# Fitting a minibinder to an ArsR family regulator

The binder covers a surface of helices, strands and loops where aromatic side chains lie among charged ones. The target is an ArsR family transcriptional regulator from a Candidatus Lokiarchaeota archaeon, and the binder is an 85-residue minibinder.

Target sequence: MDSTDYDDILLLGKVLNSKTCLLILQYLASKDASNQELYEKLKNKTKISYRSSIFEALKRIKKAGLVEKYYNDEDKQIKYRLRYKTFSFDFGKLELEME

Starting binder: GFEEKLAEAEKYAKIVRKTVSRLQKSGDITAAANKLAEKSIDYLEHYEIAANSKKEKGFNKYMLKKAKKKEKEFLKALKAFKASQ

Backbone model:
């Protein structure tokens, strides 16, 4: 009995239930970005414009496995990038498929 | 200050990335080396966020506390990596 698939599904659900997370994902779909860049771009587009909101949203998105972090030499910053562009979900198998 | 801690984290991130790249090219990459790379990124990121949040005192204090914890985790990973060589 493996409960890992349920945990991954629930983590994705928490991300999809957050406007801040959705805006971050939408931005990352077009451009890799640092925490600071995301804060500057999004700070006036959500009801919560504090740095803590961006930090916590990124943490949630990372925990769900949707992004990865790397050091960008050109900008000398840690940046986030999407691991996947889309997902599909099979209700019968309770299986996520990411691409 | 923050600038010294940030510069130190940046220095380590660069050294670790060069070391990991060399090991990858020579086919000598290990789990300890990959963990070290991961911890160096977390360490640097937390000091970056702390340095950029100086005006938000509550959040800055929280991030500095986390950055110090990530620094300790990195140093532990560095010790483990050196022991594995």
């Amino acid at each position: 009995m493996d409960s890992t698939d349920y945990d991954d599904i629930l983590l994705l659900g928490k991300v999809l239930n957050s406007k801040t997370c959705l805006l971050i994902l939408q931005y990352l779909a077009s451009k890799d970005a640092s925490n600071q860049e995301l804060y500057e771009k999004l700070k006036n587009k959500t009801k919560i414009s504090y740095r803590s909101s961006i930090f916590e949203a990124l943490k949630r998105i990372k925990k769900a496995g949707l992004v990865e972090k790397y050091y960008n030499d050109e900008d000398k910053q840690i940046k986030y990038r999407l691991r996947y562009k889309t997902f599909s979900f099979d209700f019968g198998k309770l299986e996520l498929e990411m691409e | 200050g923050f600038e010294e801690k940030l510069a130190e984290a940046e220095k380590y991130a660069k050294i670790v990335r060069k070391t990991v790249s060399r090991l990858q090219k020579s086919g000598d990459i290990t789990a300890a080396a990959n963990k070290l790379a991961e911890k160096s990124i977390d360490y640097l990121e937390h000091y970056e966020i702390a340095a950029n949040s100086k005006k938000e005192k509550g959040f800055n204090k929280y991030m500095l506390k986390k950055a110090k914890k990530k620094e300790k985790e990195f140093l532990k990973a560095l010790k483990a990596f050196k022991a594995s060589q």

All complexes here are modeled, and all binding outcomes are predicted rather than measured. Each design edits the template, the best binder so far.

## Design 1

Could R17A + E45K + N52F boost binding to the target?

Prediction: No, it likely reduces binding sharply. The edits remove the acid and base that form salt bridges with target K69 and D73, and put a bulky ring beside target Q36. The new lysine may also repel K69, but no reliable pose emerges to separate these effects.

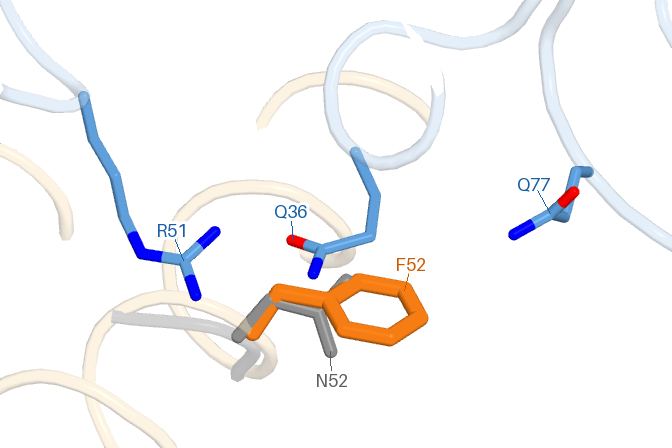
N52F overlaid on the template's pose near Q36, R51 and Q77, with the old side chain gray, the new one orange and target residues blue. Dashes in these pictures mark polar contacts in a single prediction; some don't hold up in repeat predictions, and the text doesn't count them.

## Design 2

Which word fits the binding of D42S + E56Q + F59M: stronger or weaker?

Prediction: Much weaker. In the template, D42 and E56 pair with target K69 and R51, while F59 rests against target R51, S52 and F55. Losing both charges and the ring may be too much, though the variant's placement is uncertain.

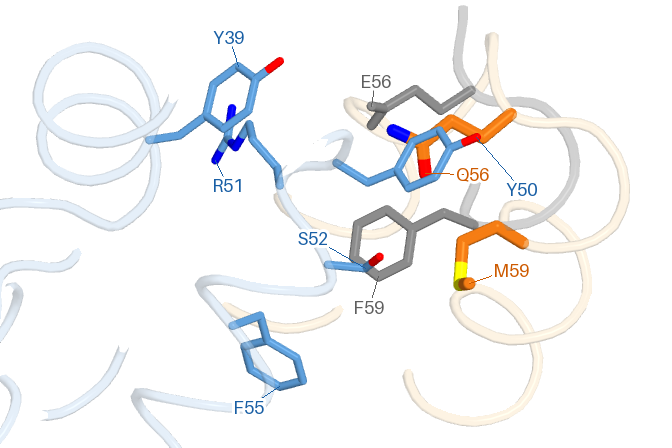
E56Q and F59M near target R51, S52 and F55.

## Design 3

What verdict would you give R17E + E56L for binding?

Prediction: Strongly unfavourable. No dependable pose is found. Plausibly, glutamate at 17 repels target D73, arginine's former partner, while leucine at 56 cannot form the salt bridge to target R51.

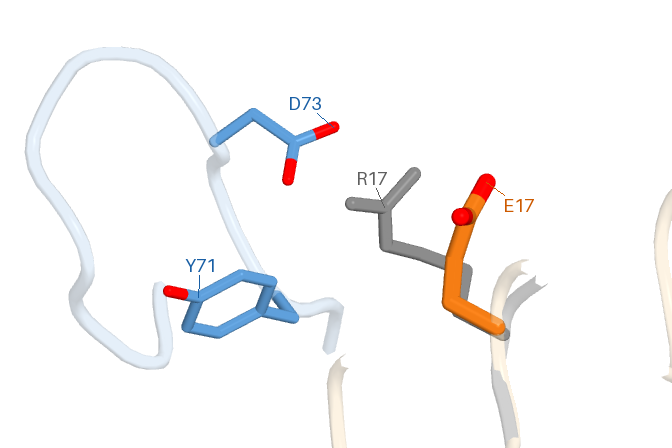
R17E overlaid on the template's pose near target Y71 and D73.

## Design 4

Relative to the template, is E45D + A51G a tighter or a looser binder?

Prediction: Tighter, and it becomes the template. The shorter acid in helix 2 keeps the salt bridge to target K69 and the hydrogen bond to Y80, and binder I41 gains contact with target Y70. Position 51 makes no lasting contact before or after, so the contacts do not show which edit helps.

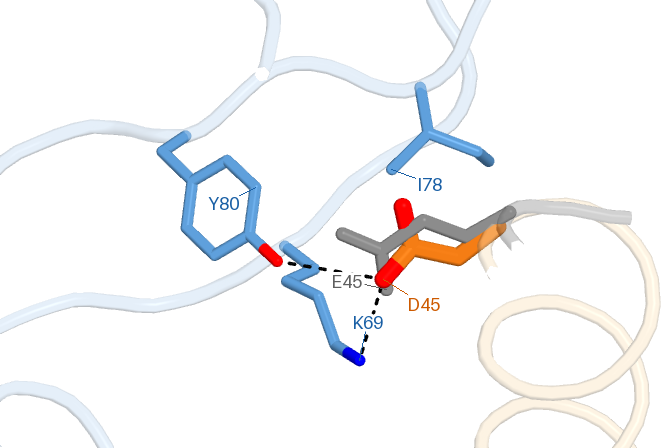
E45D beside target K69, I78 and Y80.

## Design 5

Would swapping the template for the E48Q variant improve our binder?

Prediction: Yes, an improvement, and the edit is carried forward. Glutamate in helix 2 hydrogen-bonds to the backbone of target I78; glutamine keeps that bond and adds one to the backbone of K76. An amide can donate hydrogen bonds as well as accept them, which probably suits this exposed strand.

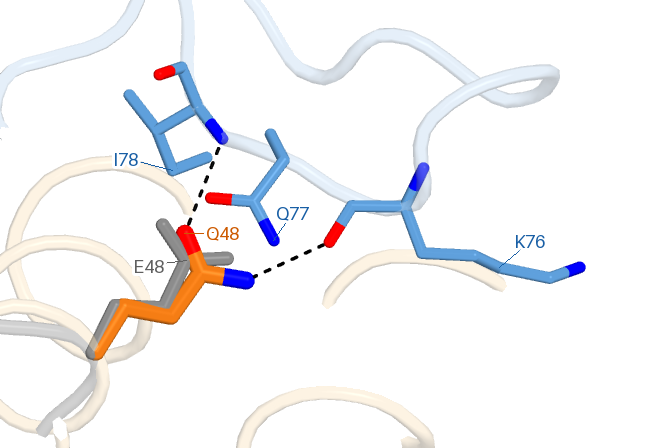
E48Q beside target K76, Q77 and I78.

## Design 6

Could E10L + R17S + K55G strengthen binding?

Prediction: Yes, it likely does, and all three edits join the template. In helix 1, leucine lies against target Y71 and K76, which glutamate only grazes. That nonpolar contact may outweigh the salt bridge to target D73 that serine gives up, while loop position 55 stays clear of the target. No edit can be credited separately.

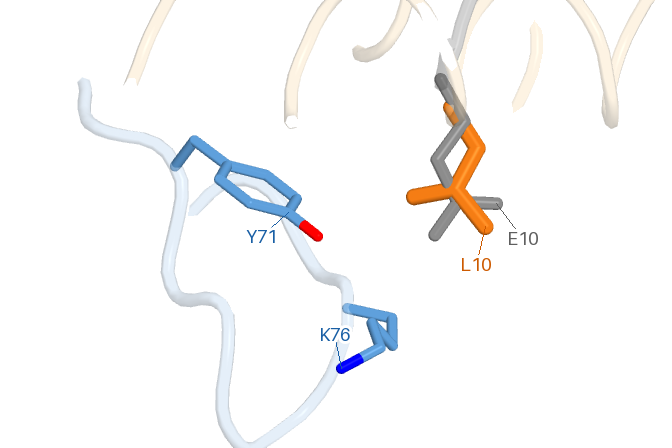
E10L beside target Y71 and K76.

## Design 7

Is the binding of the D45E variant stronger or weaker?

Prediction: Neither; about equal, so D45 stays. Both acids pair with target K69 and hydrogen-bond to Y80, and glutamate's extra packing on Y80 brings no evident benefit. The gain in design 4 may therefore owe something to A51G or to that earlier background.

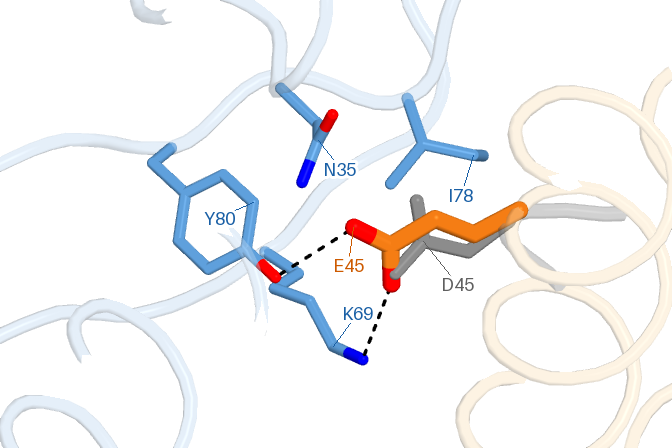
D45E near target N35, K69, I78 and Y80.

## Design 8

What is your verdict on E56M?

Prediction: Unfavourable; binding goes down. Methionine in this binder loop still leans on target R51 but cannot form glutamate's salt bridge. As a lone edit, it suggests that the charge matters beyond simple packing.

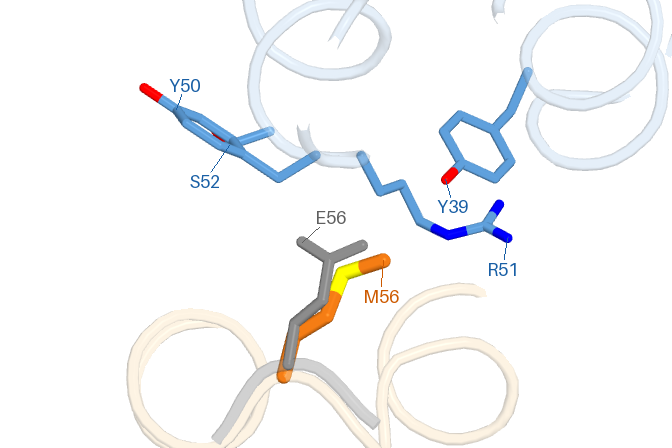
E56M near target Y39, Y50, R51 and S52.

## Design 9

Does A37N + I41T + N60H bind more tightly or more loosely than the template?

Prediction: Neither; affinity about matches, and the template stays. Threonine in helix 2 keeps isoleucine's contact with target I78 and trades K69 for Y70, apparently an even exchange. Positions 37 and 60 make no steady contact with the target.

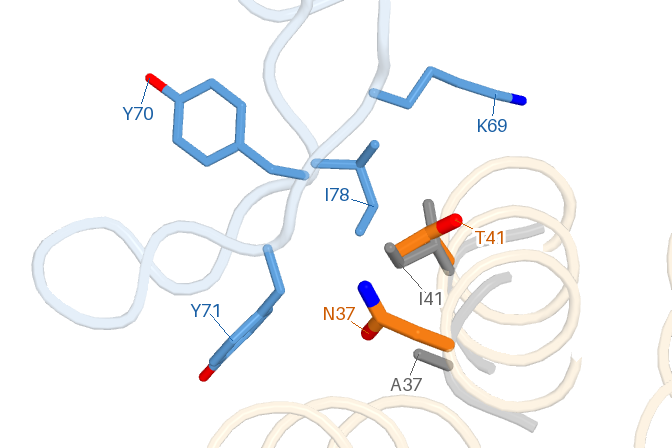
I41T and A37N, shown with target K69, Y70, Y71 and I78.

## Design 10

Would adopting L10N + D45E + N52L improve the binder?

Prediction: No, a setback. Asparagine at 10 only brushes target Y71 and K76, and binder Q48 loses its contact with target Q77 and its bond to I78's backbone. Leucine at 52 keeps the old contacts, including a backbone hydrogen bond to target R51. Since D45E alone is neutral, the other edits are the likelier causes.

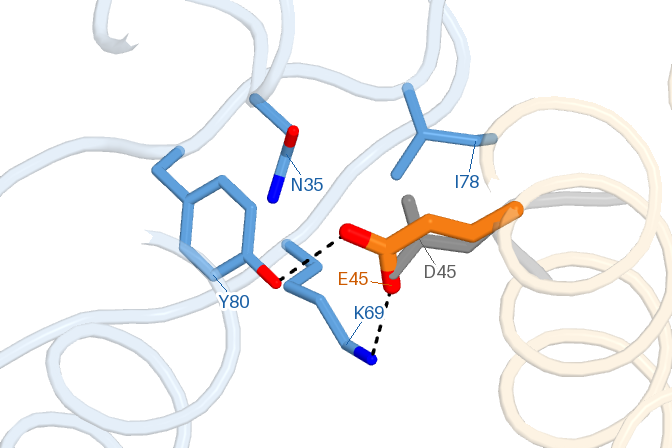
D45E beside target K69, I78 and Y80.

## Design 11

Could K14D + E56A + M63F raise affinity for the target?

Prediction: No, it likely lowers it greatly. Aspartate at 14 gains a salt bridge to target K76 and a hydrogen bond to Y71, but alanine at 56 lets go of target R51. In helix 3, F63 reaches target S52 as well as F55, while binder F59 loses its contacts, perhaps crowded out. The losses seem to outweigh the gains.

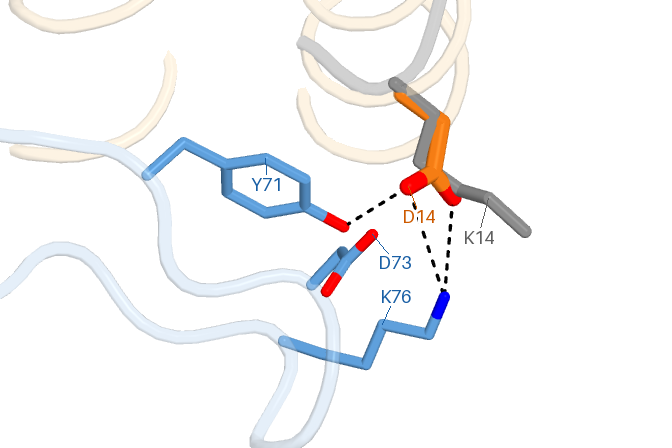
K14D near target Y71, D73 and K76.

## Design 12

Stronger or weaker: which describes binding with A32L?

Prediction: Neither; about equal, and the edit is dropped. This helix 2 position has no lasting target contact with either side chain, so the added bulk presumably has nothing to grip.

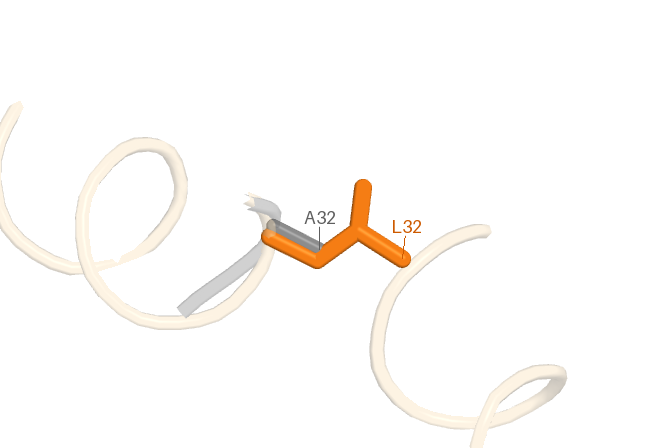
A32L, with no target residue close enough to be drawn.

## Design 13

How would you judge I41R + Q48M + Y62F for binding?

Prediction: Very unfavourable. The complex cannot be placed reliably, so explanations are tentative. Arginine brings a positive charge near target K69, and methionine lacks the amide that bonds to the backbone of target K76 and I78. Binder Y62 only skims the target to begin with.

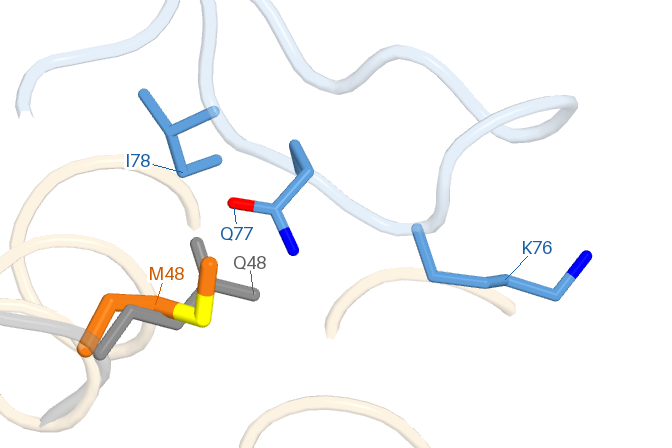
Q48M overlaid on the template's pose near target K76, Q77 and I78.

## Design 14

Compared with the template, is A13E + D45L + Q48A tighter or looser?

Prediction: Far looser, with no trustworthy pose. Neither leucine nor alanine can make the polar side-chain contacts that hold helix 2 to target K69, Y80 and the strand backbone. Glutamate at 13 may also fit poorly where alanine meets target Y71.

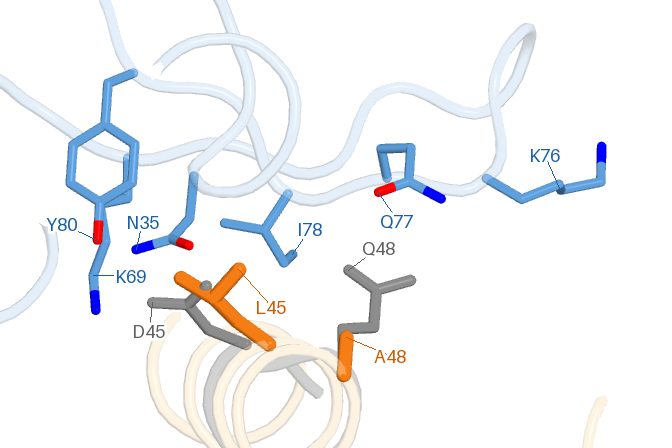
D45L and Q48A overlaid on the template's pose near target K69, K76, I78 and Y80.

## Design 15

Would I29A + I41T be an upgrade on the template?

Prediction: No, a lateral change that is not kept. Threonine again touches target Y70 and I78, and loop position 29 stays off the interface. With design 9, this suggests that position 41 tolerates a smaller branched side chain.

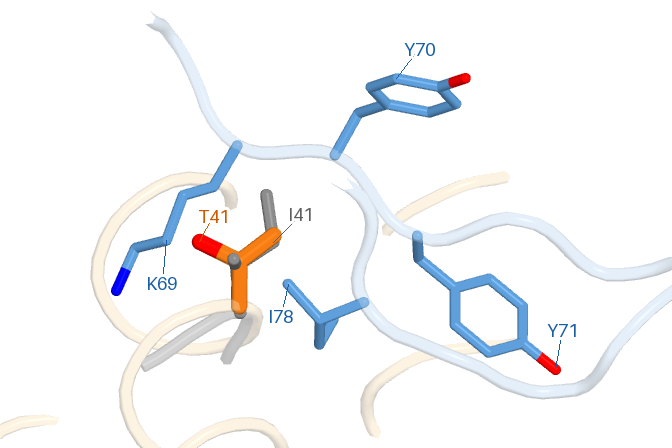
I41T near target K69, Y70, Y71 and I78.

## Design 16

Could K54R + K66L boost binding?

Prediction: No, binding likely stays level, and the template stands. Leucine removes a positive charge from helix 3 near target K59 but only grazes target F55, and loop position 54 makes no steady contact. The repulsion may have been minor.

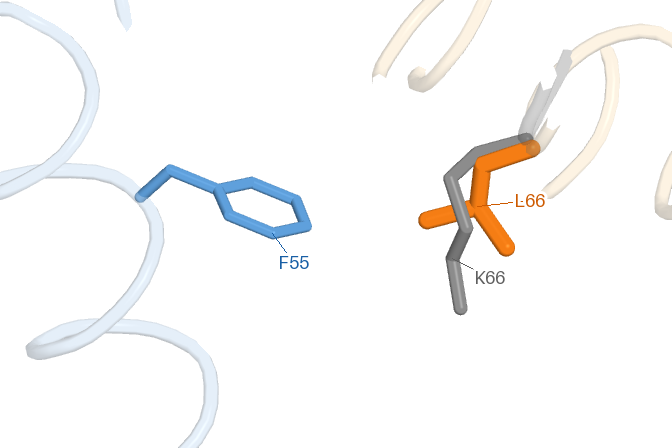
K66L near target F55.

## Design 17

Is binding stronger or weaker with N52E + F59G?

Prediction: Much weaker. Glutamate at 52 keeps asparagine's contacts, but glycine loses the ring's packing on target R51, S52 and F55, and could destabilize helix 3. That loss is the likelier cause, and a new hydrogen bond from binder Y62 to target E56 does not appear to compensate.

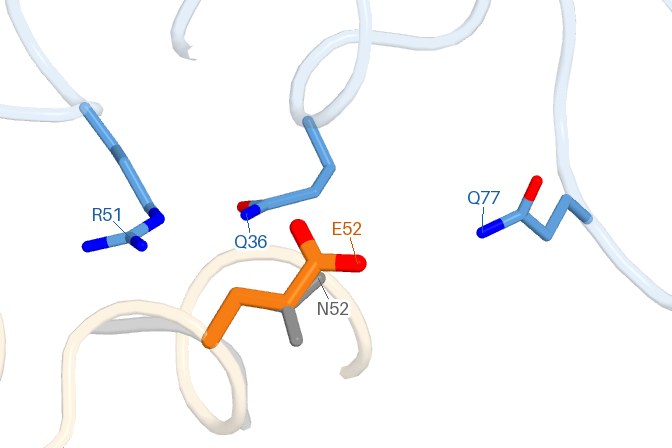
N52E near target Q36, R51 and Q77.

## Design 18

What verdict does A37N earn for binding?

Prediction: Neutral; binding is flat, and the edit is not kept. Neither alanine nor asparagine at this helix 2 position holds a contact with the target, consistent with design 9.

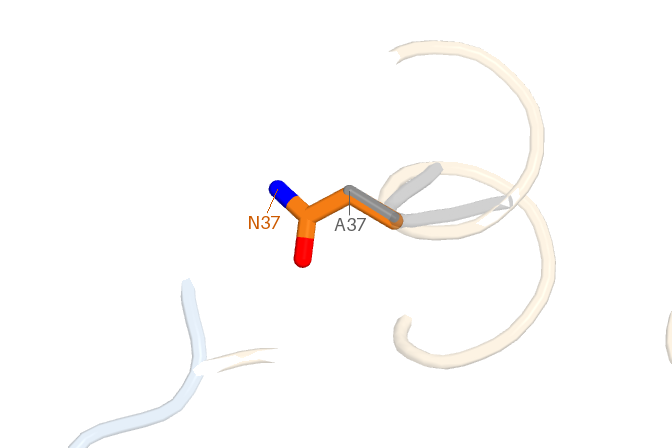
A37N, with no target residue near enough to be shown.

## What this target wants from a binder

The best binder is design 6, carrying E10L + R17S + E45D + E48Q + A51G + K55G. Its modeled interface is confident, and it is predicted to bind far better than the start.

Final binder: GFEEKLAEALKYAKIVSKTVSRLQKSGDITAAANKLAEKSIDYLDHYQIAGNSKGEKGFNKYMLKKAKKKEKEFLKALKAFKASQ

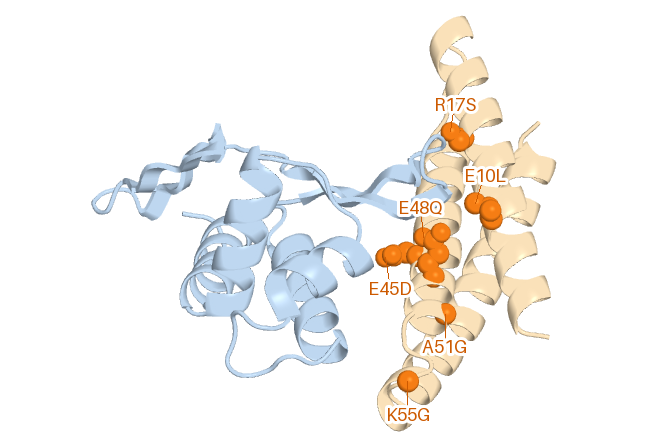
The final complex, with the target pale blue, the binder pale orange and side chains that differ from the start as orange spheres.

Along the target's strands, the predictions favor glutamine at binder position 48 to bond with the backbone of K76 and I78, and an acid of either length at 45 facing K69 and Y80. Binder D42 also pairs with K69. Nonpolar cover for target Y71 and I78 comes from binder L10, A13, L44 and I41, with threonine tolerated at 41. Position 17 can do without its arginine in this combination.

On the target's helices, the predictions favor glutamate at binder position 56 opposite R51, and phenylalanine at 59 against R51, S52 and F55. Binder I49 and M63 complete the packing on F55.

They disfavor removing the acids at 45 or 56, the amide at 48 or the ring at 59, and placing positive charge near target K69. Only the preferences for Q48 and E56 rest on single edits; the other warnings are inferred from combinations. Edits at binder positions 29, 32, 37, 54 and 60, away from the interface, bring no predicted gain.